The target is a type II toxin-antitoxin system HicB family antitoxin from Desulfovibrionaceae.

Target sequence: MKFPVVICKSENTDYGAWLPDFPGCYPLSATLDGLLTEVQSAVEEWMEGQEPDKFPVPSSLDDVLKNEDAKGQTILLVDIDTSFLDTTTQRINITMPRYALNLIDKAAKKHGLTRSGFLVEAAKAYA

Starting antibody Fv, with heavy and light chains each numbered sequentially: VH: QVQLVESGGGLVKPGGSLRLSCAASGFTVGSYSMTWIRQAPGQGLEWVSYISRDGGLAYYADSVKGRFTISRDNAKNSLFLQMNSLRVEDTAVYYCARTRYNRGPDVWGQGTTVTVSS VL: DIQMTQSPSSLSASVGDRVTITCRASQSIIEGLNWYQQKPGKAPKLLIYAADYLESGVPSRFSGSGSGTDFTLTISSLQPEDFATYYCQQFDFSGRWTFGQGTRLEIK

In silico complex, binder last:
Amino acid sequence: MKFPVVICKSENTDYGAWLPDFPGCYPLSATLDGLLTEVQSAVEEWMEGQEPDKFPVPSSLDDVLKNEDAKGQTILLVDIDTSFLDTTTQRINITMPRYALNLIDKAAKKHGLTRSGFLVEAAKAYA
Amino acid sequence: QVQLVESGGGLVKPGGSLRLSCAASGFTVGSYSMTWIRQAPGQGLEWVSYISRDGGLAYYADSVKGRFTISRDNAKNSLFLQMNSLRVEDTAVYYCARTRYNRGPDVWGQGTTVTVSS
Amino acid sequence: DIQMTQSPSSLSASVGDRVTITCRASQSIIEGLNWYQQKPGKAPKLLIYAADYLESGVPSRFSGSGSGTDFTLTISSLQPEDFATYYCQQFDFSGRWTFGQGTRLEIK
Repeated sequence: MKFPVVICKSENTDYGAWLPDFPGCYPLSATLDGLLTEVQSAVEEWMEGQEPDKFPVPSSLDDVLKNEDAKGQTILLVDIDTSFLDTTTQRINITMPRYALNLIDKAAKKHGLTRSGFLVEAAKAYA
Repeated sequence: QVQLVESGGGLVKPGGSLRLSCAASGFTVGSYSMTWIRQAPGQGLEWVSYISRDGGLAYYADSVKGRFTISRDNAKNSLFLQMNSLRVEDTAVYYCARTRYNRGPDVWGQGTTVTVSS
Repeated sequence: DIQMTQSPSSLSASVGDRVTITCRASQSIIEGLNWYQQKPGKAPKLLIYAADYLESGVPSRFSGSGSGTDFTLTISSLQPEDFATYYCQQFDFSGRWTFGQGTRLEIK
């Protein structure tokens, strides 16, 4: 999915960017290639703790060109890998210590969740 | 749960050194930019230092540049601030904070106190 | 560097009042304006990010607005637990952060 990214660089600064569709998202890097890698990570960070259906729809280039803060800046269309938003259920097999499984099952029951549902919620809370 | 715990504060004479530590739990420190923020007694918040997620960029406030060094140790899930040539005006509570690109410092420790006095 | 100036430096208000605190940047900033609440003896807590986005778990009576150089934090109906000092802070691609000097809010 391609999003506009406004690149901010002057002669004596590092590479910065802001993303019109991701407010407060300011990736930084010493290099342009590093900045493009940081854009992907910053979008993933921006989504932490949010439901996948809150993921923004990309702004058009025409709308970004009207933005006064983007005037005179380089605008790139950057492909964001949205696979981290995939909520498709998969069947998996795992192994773990018995005591850990007991802890998980007790916690799941306490919260009214299945084992799998609790593991997903616990992973979100840990991140 | 997400938590940051600072340590290493104390009383030191002007010209001395201290190394502050910040231990993270509930998240991987290597996945986030990290910062130090300080607050002198009865004063407001002052940004001290920033380190990027990949460790390739470190920034410092002008008041500490050349004297303080921010670093991280991903194996220990920890952030550090080496403070050299300490001055009385460095007296403050020092907070470690997790930084997200979209929210700035969103998780703060409770702080560790540094007192620089004769 | 961008300087952040808060207004007023302190104020008193009653429970139920609408309270506004302003923050002025010395230069225009791009959405990188945060608001923090700090209670005595505690670390600051993020309330608002990107000028008007409410942090998770923050009551909806808090709101932010503004752009460019002028920003406002509003508490629509002041509650007793809102007694605190409030800070604005700029955060952008420069990697440098600047806090306002703080606004102390006293209730009653």

All structures and binding effects described here are computed predictions, and none has been measured.

## Variant 1

Q: Is heavy R100N + light G95L predicted to reduce affinity for the target?

A: Yes, sharply, so the starting design remains the baseline. Heavy Arg100, in CDR-H3, forms a salt bridge with target Glu48 and a hydrogen bond to the backbone of target Glu45. The shorter, neutral asparagine only rests against Glu45. Light Leu95 improves contact with target Leu28, so the lost charge pairing is the likelier cause.

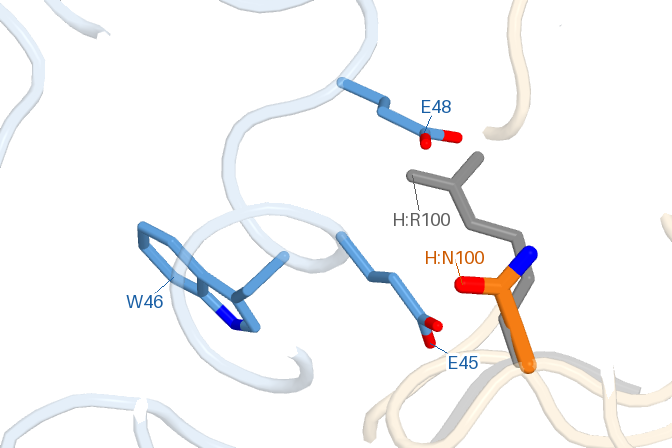
Heavy R100N near target Glu45, Trp46 and Glu48, with the old side chain gray, the new one orange and the target blue. Dashes in these pictures mark polar contacts in a single prediction; the text goes by what most predictions agree on, which may be fewer bonds.

## Variant 2

Q: If heavy Y32S + L57G were made, would predicted binding suffer?

A: Yes, it would. Heavy Tyr32 lies against target Glu45 and hydrogen-bonds to Glu48, while heavy Leu57 covers target Asp14, Leu28, Ser29 and Ala30. Serine and glycine are apparently too small to maintain these contacts.

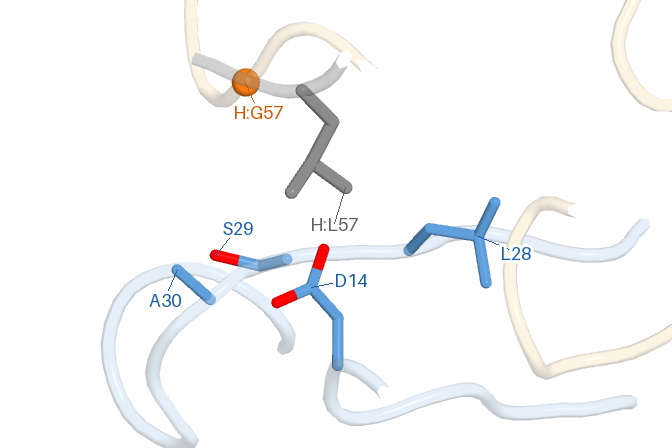
Heavy L57G beside target Asp14, Leu28, Ser29 and Ala30.

## Variant 3

Q: Is heavy L57K + Y101R + light G32M predicted to strengthen or weaken binding?

A: To weaken it greatly. Heavy Arg101 forms salt bridges with target Glu38 and Glu45, where tyrosine offered packing and hydrogen bonds. However, heavy Lys57 only grazes the patch that leucine covered, and light Met32 trades glycine's backbone hydrogen bond to target Tyr26 for packing. These losses may outweigh the new charge pairs.

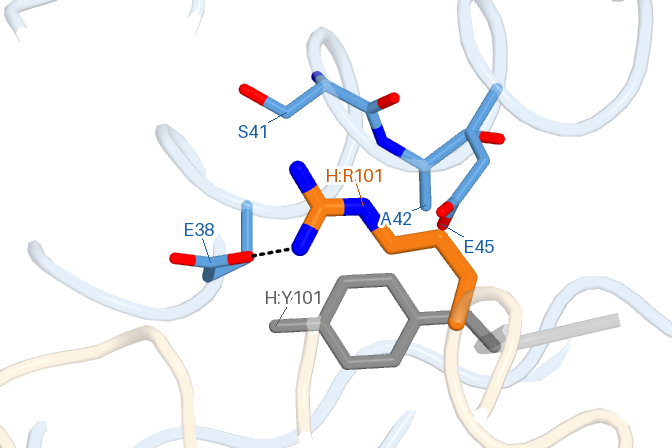
Heavy Y101R with target Glu38, Ser41, Ala42 and Glu45, the old binder overlaid on the new pose.

## Variant 4

Q: Does heavy R53H + Y59H + light Y49F + A50L lower the computed affinity?

A: Yes, it lowers it. Heavy Arg53 has a salt bridge to target Glu38 and a hydrogen bond to Ser41. Histidine, mostly uncharged, keeps neither and hydrogen-bonds to Glu38 instead, which may explain the drop. Heavy His59 still bonds to target Asp14. Light Leu50 stays against target Pro23, while light Phe49, in the framework, loses a marginal contact there.

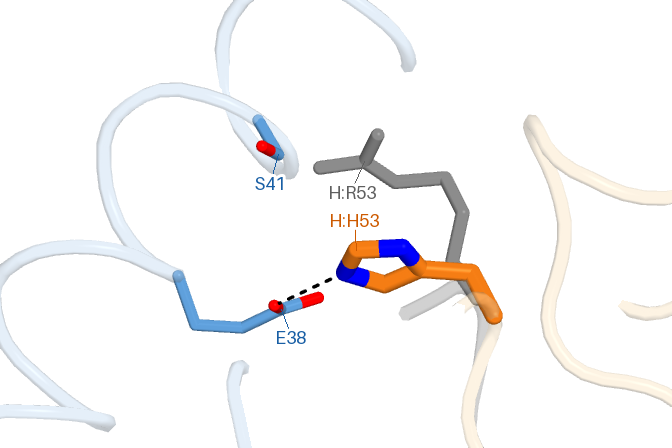
Heavy R53H with target Glu38 and Ser41, the old binder overlaid on the new pose.

## Variant 5

Q: With heavy Y59D + light Y53Q, would modelled binding suffer?

A: Yes, badly. Heavy Tyr59 hydrogen-bonds to target Asp14, but aspartate makes no lasting contact and is plausibly repelled by the like charge. Light Gln53 still meets target Pro23. The pose shifts, and heavy Tyr50 and Leu57 come away from target Leu28.

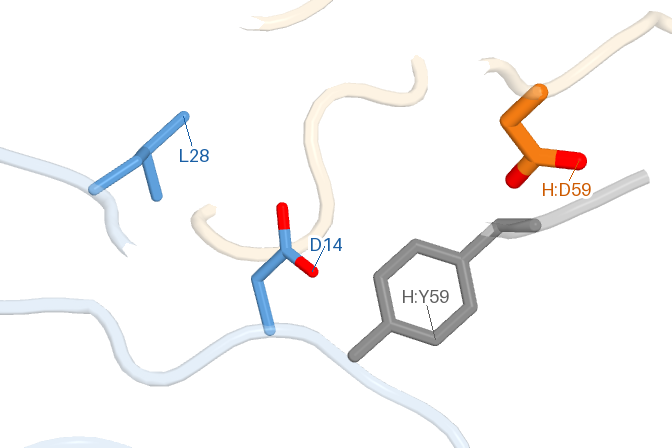
Heavy Y59D near target Asp14 and Leu28.

## Variant 6

Q: Is light S28K + I30L expected to strengthen or weaken binding?

A: To strengthen it, and this becomes the baseline. In CDR-L1, light Ser28 has no stable target contact, whereas the long, positive lysine forms a salt bridge with target Asp69. Light Leu30 keeps isoleucine's contacts with target Trp18 and Asp69, and lies against Tyr26 in place of a backbone hydrogen bond to it. Either swap could contribute.

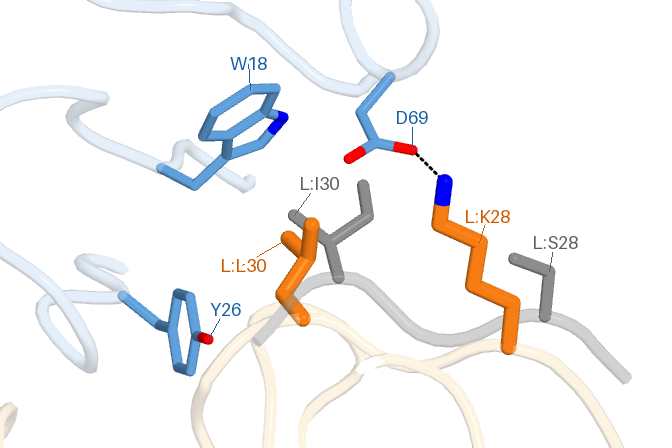
Light S28K + I30L with target Trp18, Tyr26 and Asp69.

## Variant 7

Q: Does heavy Y59F + Y101L + R103P + light Y53I reduce predicted affinity?

A: Yes, severely, and no reliable pose emerges. Heavy Phe59 and Leu101 lack the hydroxyls with which the baseline's tyrosines can bond to target Asp14 and Glu38. Proline cannot supply heavy Arg103's hydrogen bond to the backbone of target Glu48, and light Ile53 replaces a ring that touches target Trp46. Which change matters most is unclear.

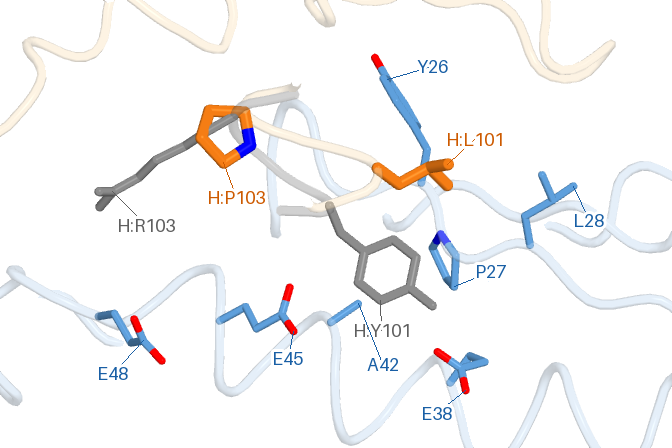
Heavy Y101L + R103P overlaid on the baseline pose, near target Tyr26, Glu38, Glu45 and Glu48.

## Variant 8

Q: If heavy Y59R + light E31F + F91L + D92M were made, would computed binding suffer?

A: Yes, it would fall. Heavy Arg59 forms a salt bridge with target Asp14 but gives up tyrosine's contact with target Leu28. Light Leu91 scarcely reaches target Tyr26, which phenylalanine lay against. Light Phe31 retains its predecessor's contacts with target Pro23 and Tyr26, and light Met92 still meets Tyr26. Lost aromatic packing is a plausible cost.

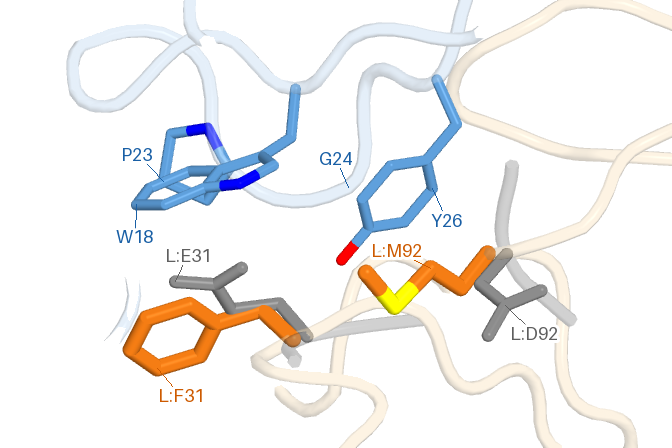
Light E31F + D92M with target Trp18, Pro23, Gly24 and Tyr26.

## Variant 9

Q: Is heavy S31N + light A50F predicted to strengthen or weaken binding?

A: To weaken it markedly. Heavy Asn31 hydrogen-bonds to target Glu121, where serine only brushed Glu45. Light Phe50 extends alanine's contact with target Pro23 to Gly24. Yet light Glu31 loses its hold on target Pro23 and Tyr26, and light Tyr53 leaves target Trp46, suggesting that the big ring displaces its neighbors.

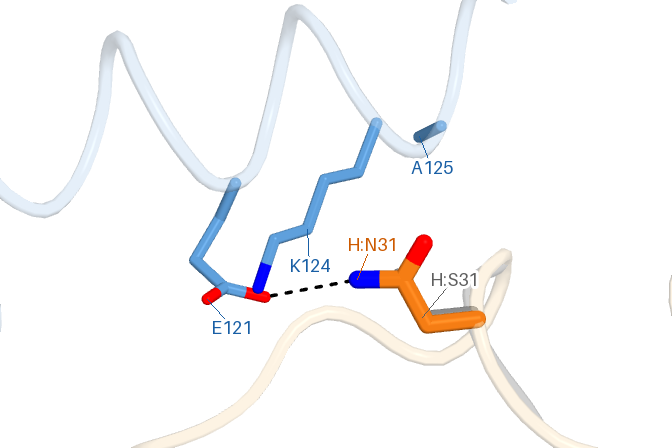
Heavy S31N with target Glu121, Lys124 and Ala125, the old binder overlaid on the new pose.

## Variant 10

Q: Does heavy N102T + light E31D + F93M reduce the modelled affinity?

A: No, it raises it, and all three swaps enter the baseline. Heavy Thr102 adds target Cys25 to asparagine's contact with Trp46. Light Asp31 keeps glutamate's contacts and adds hydrogen bonds to target Tyr26 and the backbone of Gly24. Light Met93 covers the same largely nonpolar patch as phenylalanine: target Cys8, Gly16, Ala17, Trp18 and Tyr26. The gain may reflect a closer fit around the target's Gly24 loop.

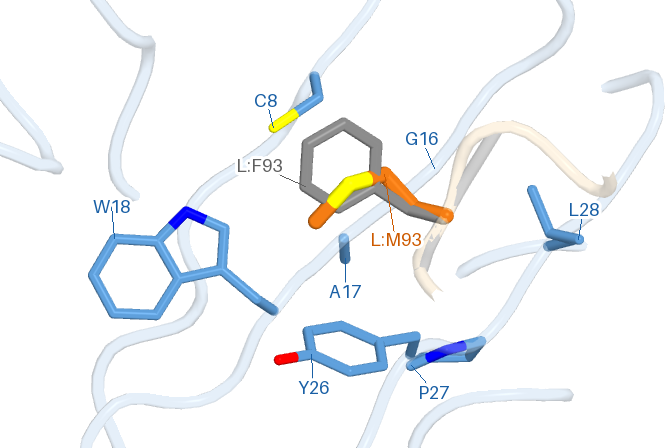
Light F93M with target Cys8, Gly16, Trp18 and Tyr26, the old binder overlaid on the new pose.

## Variant 11

Q: With heavy L57M + Y101R + R103K + light G95I, would predicted binding suffer?

A: No, it would improve, making this the baseline. Heavy Arg101 keeps tyrosine's contacts with target Pro27 and Ala42, and adds salt bridges to Glu38 and Glu45 and hydrogen bonds to Ser41 and the Tyr26 backbone. Heavy Met57 preserves leucine's contacts, and light Ile95 settles against target Leu28, which glycine hardly reached. Heavy Lys103 loses the bond to target Glu48.

Y101R also appears in variant 3, so its companions evidently matter. Here heavy position 57 stays hydrophobic and light Gly32 is intact.

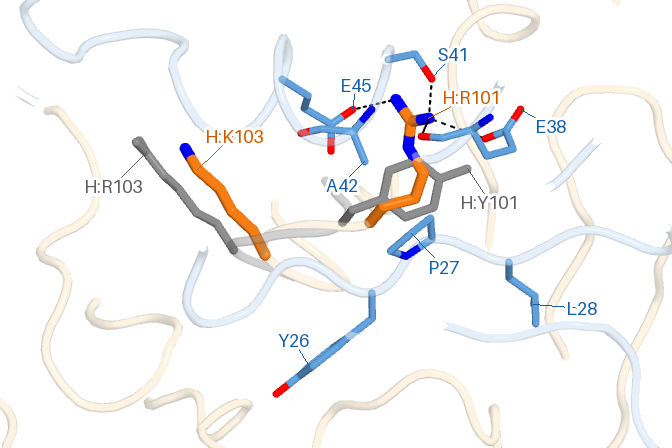
Heavy Y101R + R103K near target Tyr26, Glu38, Ser41 and Glu45.

## Variant 12

Q: Is light D31E + A50V + Y53I predicted to strengthen or weaken binding?

A: Neither; it stays about the same, and the baseline is unchanged. Light Glu31 keeps aspartate's hydrogen bonds, and both it and light Val50 add packing against target Gly24. Light Ile53 loses tyrosine's contacts with target Pro23 and Trp46. Those contacts may be dispensable, or the gains may offset their loss.

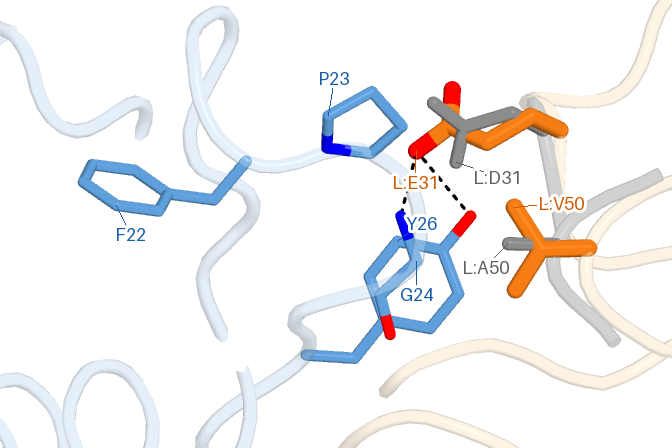
Light D31E + A50V with target Phe22, Pro23, Gly24 and Tyr26.

## Variant 13

Q: Is heavy Y50R + Y59L + K103L + light K28A expected to reduce affinity?

A: Yes, drastically, with no dependable pose. In the baseline, heavy Tyr50 and Tyr59 both lie against target Leu28. Arginine would bring charge to that nonpolar spot, and leucine cannot bond to target Asp14. Light Ala28 removes the charge that pairs with target Asp69. Heavy Lys103 only skims target Gly24, so its swap seems less likely to matter.

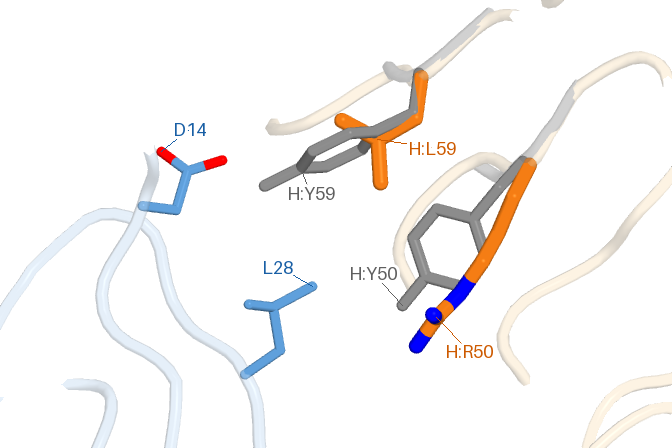
Heavy Y50R + Y59L overlaid on the baseline pose, with target Asp14 and Leu28.

## Variant 14

Q: If heavy M57N + Y59N + R100F + light L30Y were made, would modelled binding suffer?

A: Yes, greatly, and the pose becomes uncertain. Small, polar asparagines replace heavy Met57 and Tyr59, which cover target Leu28. Heavy Phe100 cannot form arginine's salt bridge with target Glu48, and light Tyr30 may crowd leucine's place against target Trp18 and Tyr26. Any of these could contribute.

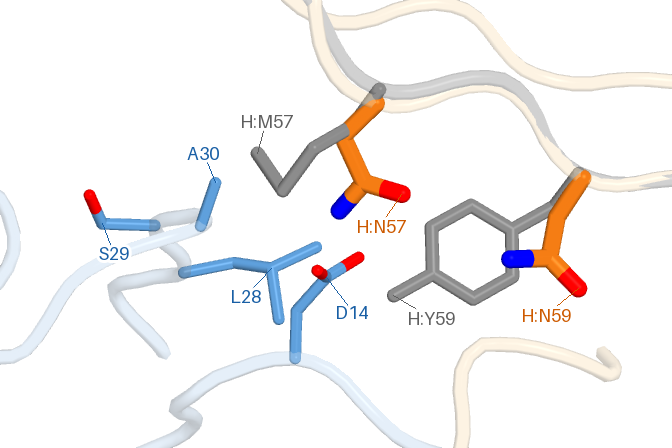
Heavy M57N + Y59N overlaid on the baseline pose, with target Asp14, Leu28, Ser29 and Ala30.

## Variant 15

Q: Is heavy Y59L + R101V + light G32Y predicted to strengthen or weaken binding?

A: To weaken it severely, leaving no trustworthy pose. Valine lacks the reach and charge that link heavy Arg101 to target Glu38 and Glu45. Heavy Leu59 again removes the partner for target Asp14. Light Tyr32 probably adds too much bulk where glycine's backbone bonds to target Tyr26.

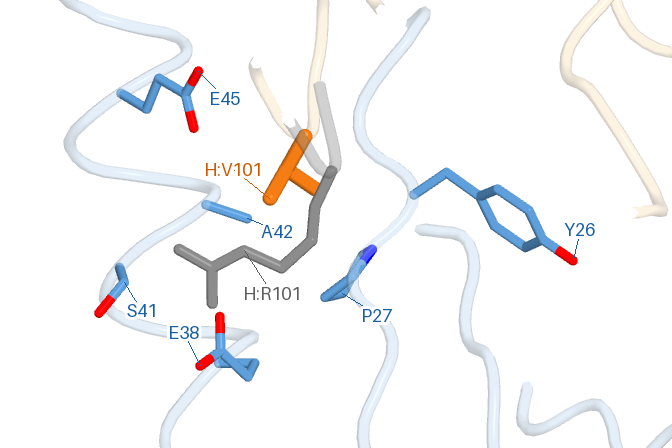
Heavy R101V with target Tyr26, Pro27, Glu38, Ser41, Ala42 and Glu45.

## Variant 16

Q: Does heavy Y50D + light Y53N reduce the computed affinity?

A: Yes, substantially. Heavy Asp50 loses tyrosine's contact with target Leu28, and light Asn53 leaves target Pro23 and Trp46. Heavy Met57 also parts from Leu28, and heavy Arg101 from target Glu38. Since variant 12 tolerates losing light Tyr53's contacts, the charge at heavy position 50 is the stronger suspect.

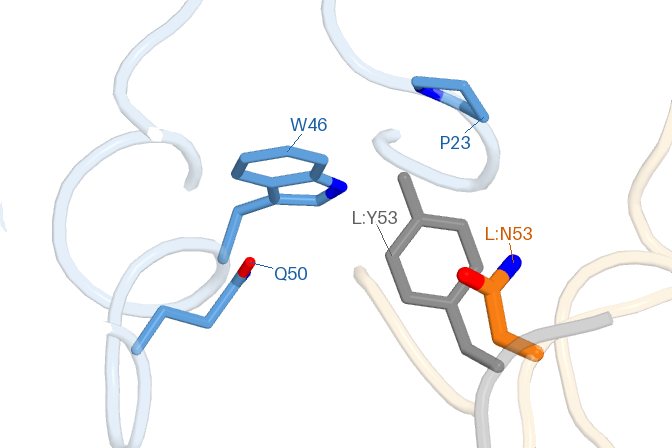
Light Y53N near target Pro23, Trp46 and Gln50.

## What the target wants

Variant 11 is the best design, predicted to bind far better than the start and with a confidently modelled interface. It carries heavy L57M + Y101R + N102T + R103K and light S28K + I30L + E31D + F93M + G95I.

Final sequence: VH: QVQLVESGGGLVKPGGSLRLSCAASGFTVGSYSMTWIRQAPGQGLEWVSYISRDGGMAYYADSVKGRFTISRDNAKNSLFLQMNSLRVEDTAVYYCARTRRTKGPDVWGQGTTVTVSS VL: DIQMTQSPSSLSASVGDRVTITCRASQKILDGLNWYQQKPGKAPKLLIYAADYLESGVPSRFSGSGSGTDFTLTISSLQPEDFATYYCQQFDMSIRWTFGQGTRLEIK

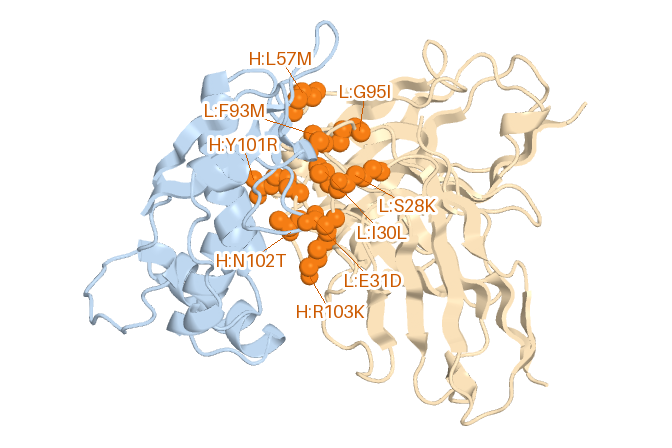
The final complex, with the target pale blue, the binder pale orange and side chains changed from the start as orange spheres.

Every variant combines swaps, so preferences at single positions are inferences. The predictions favor long, positive side chains facing the target's acids: heavy Arg53 at Glu38, heavy Arg101 at Glu38 and Glu45, heavy Arg100 at Glu48, and light Lys28 at Asp69.

They also favor hydrophobic cover for target Leu28, from heavy Tyr50, Met57 and Tyr59 and light Ile95. Tyrosine suits heavy position 59, probably because it can also bond to target Asp14, and every variant replacing it fares worse.

Around target Trp18 and Tyr26, the favored arrangement has light Leu30, Phe91 and Met93 for packing, with light Gly32 and an acidic residue at light position 31 for hydrogen bonds. Heavy Thr102 fits against target Cys25 and Trp46.

The predictions argue against charge at heavy positions 50 and 57, removing the arginines that face the target's glutamates, and bulky side chains at light positions 32 and 50.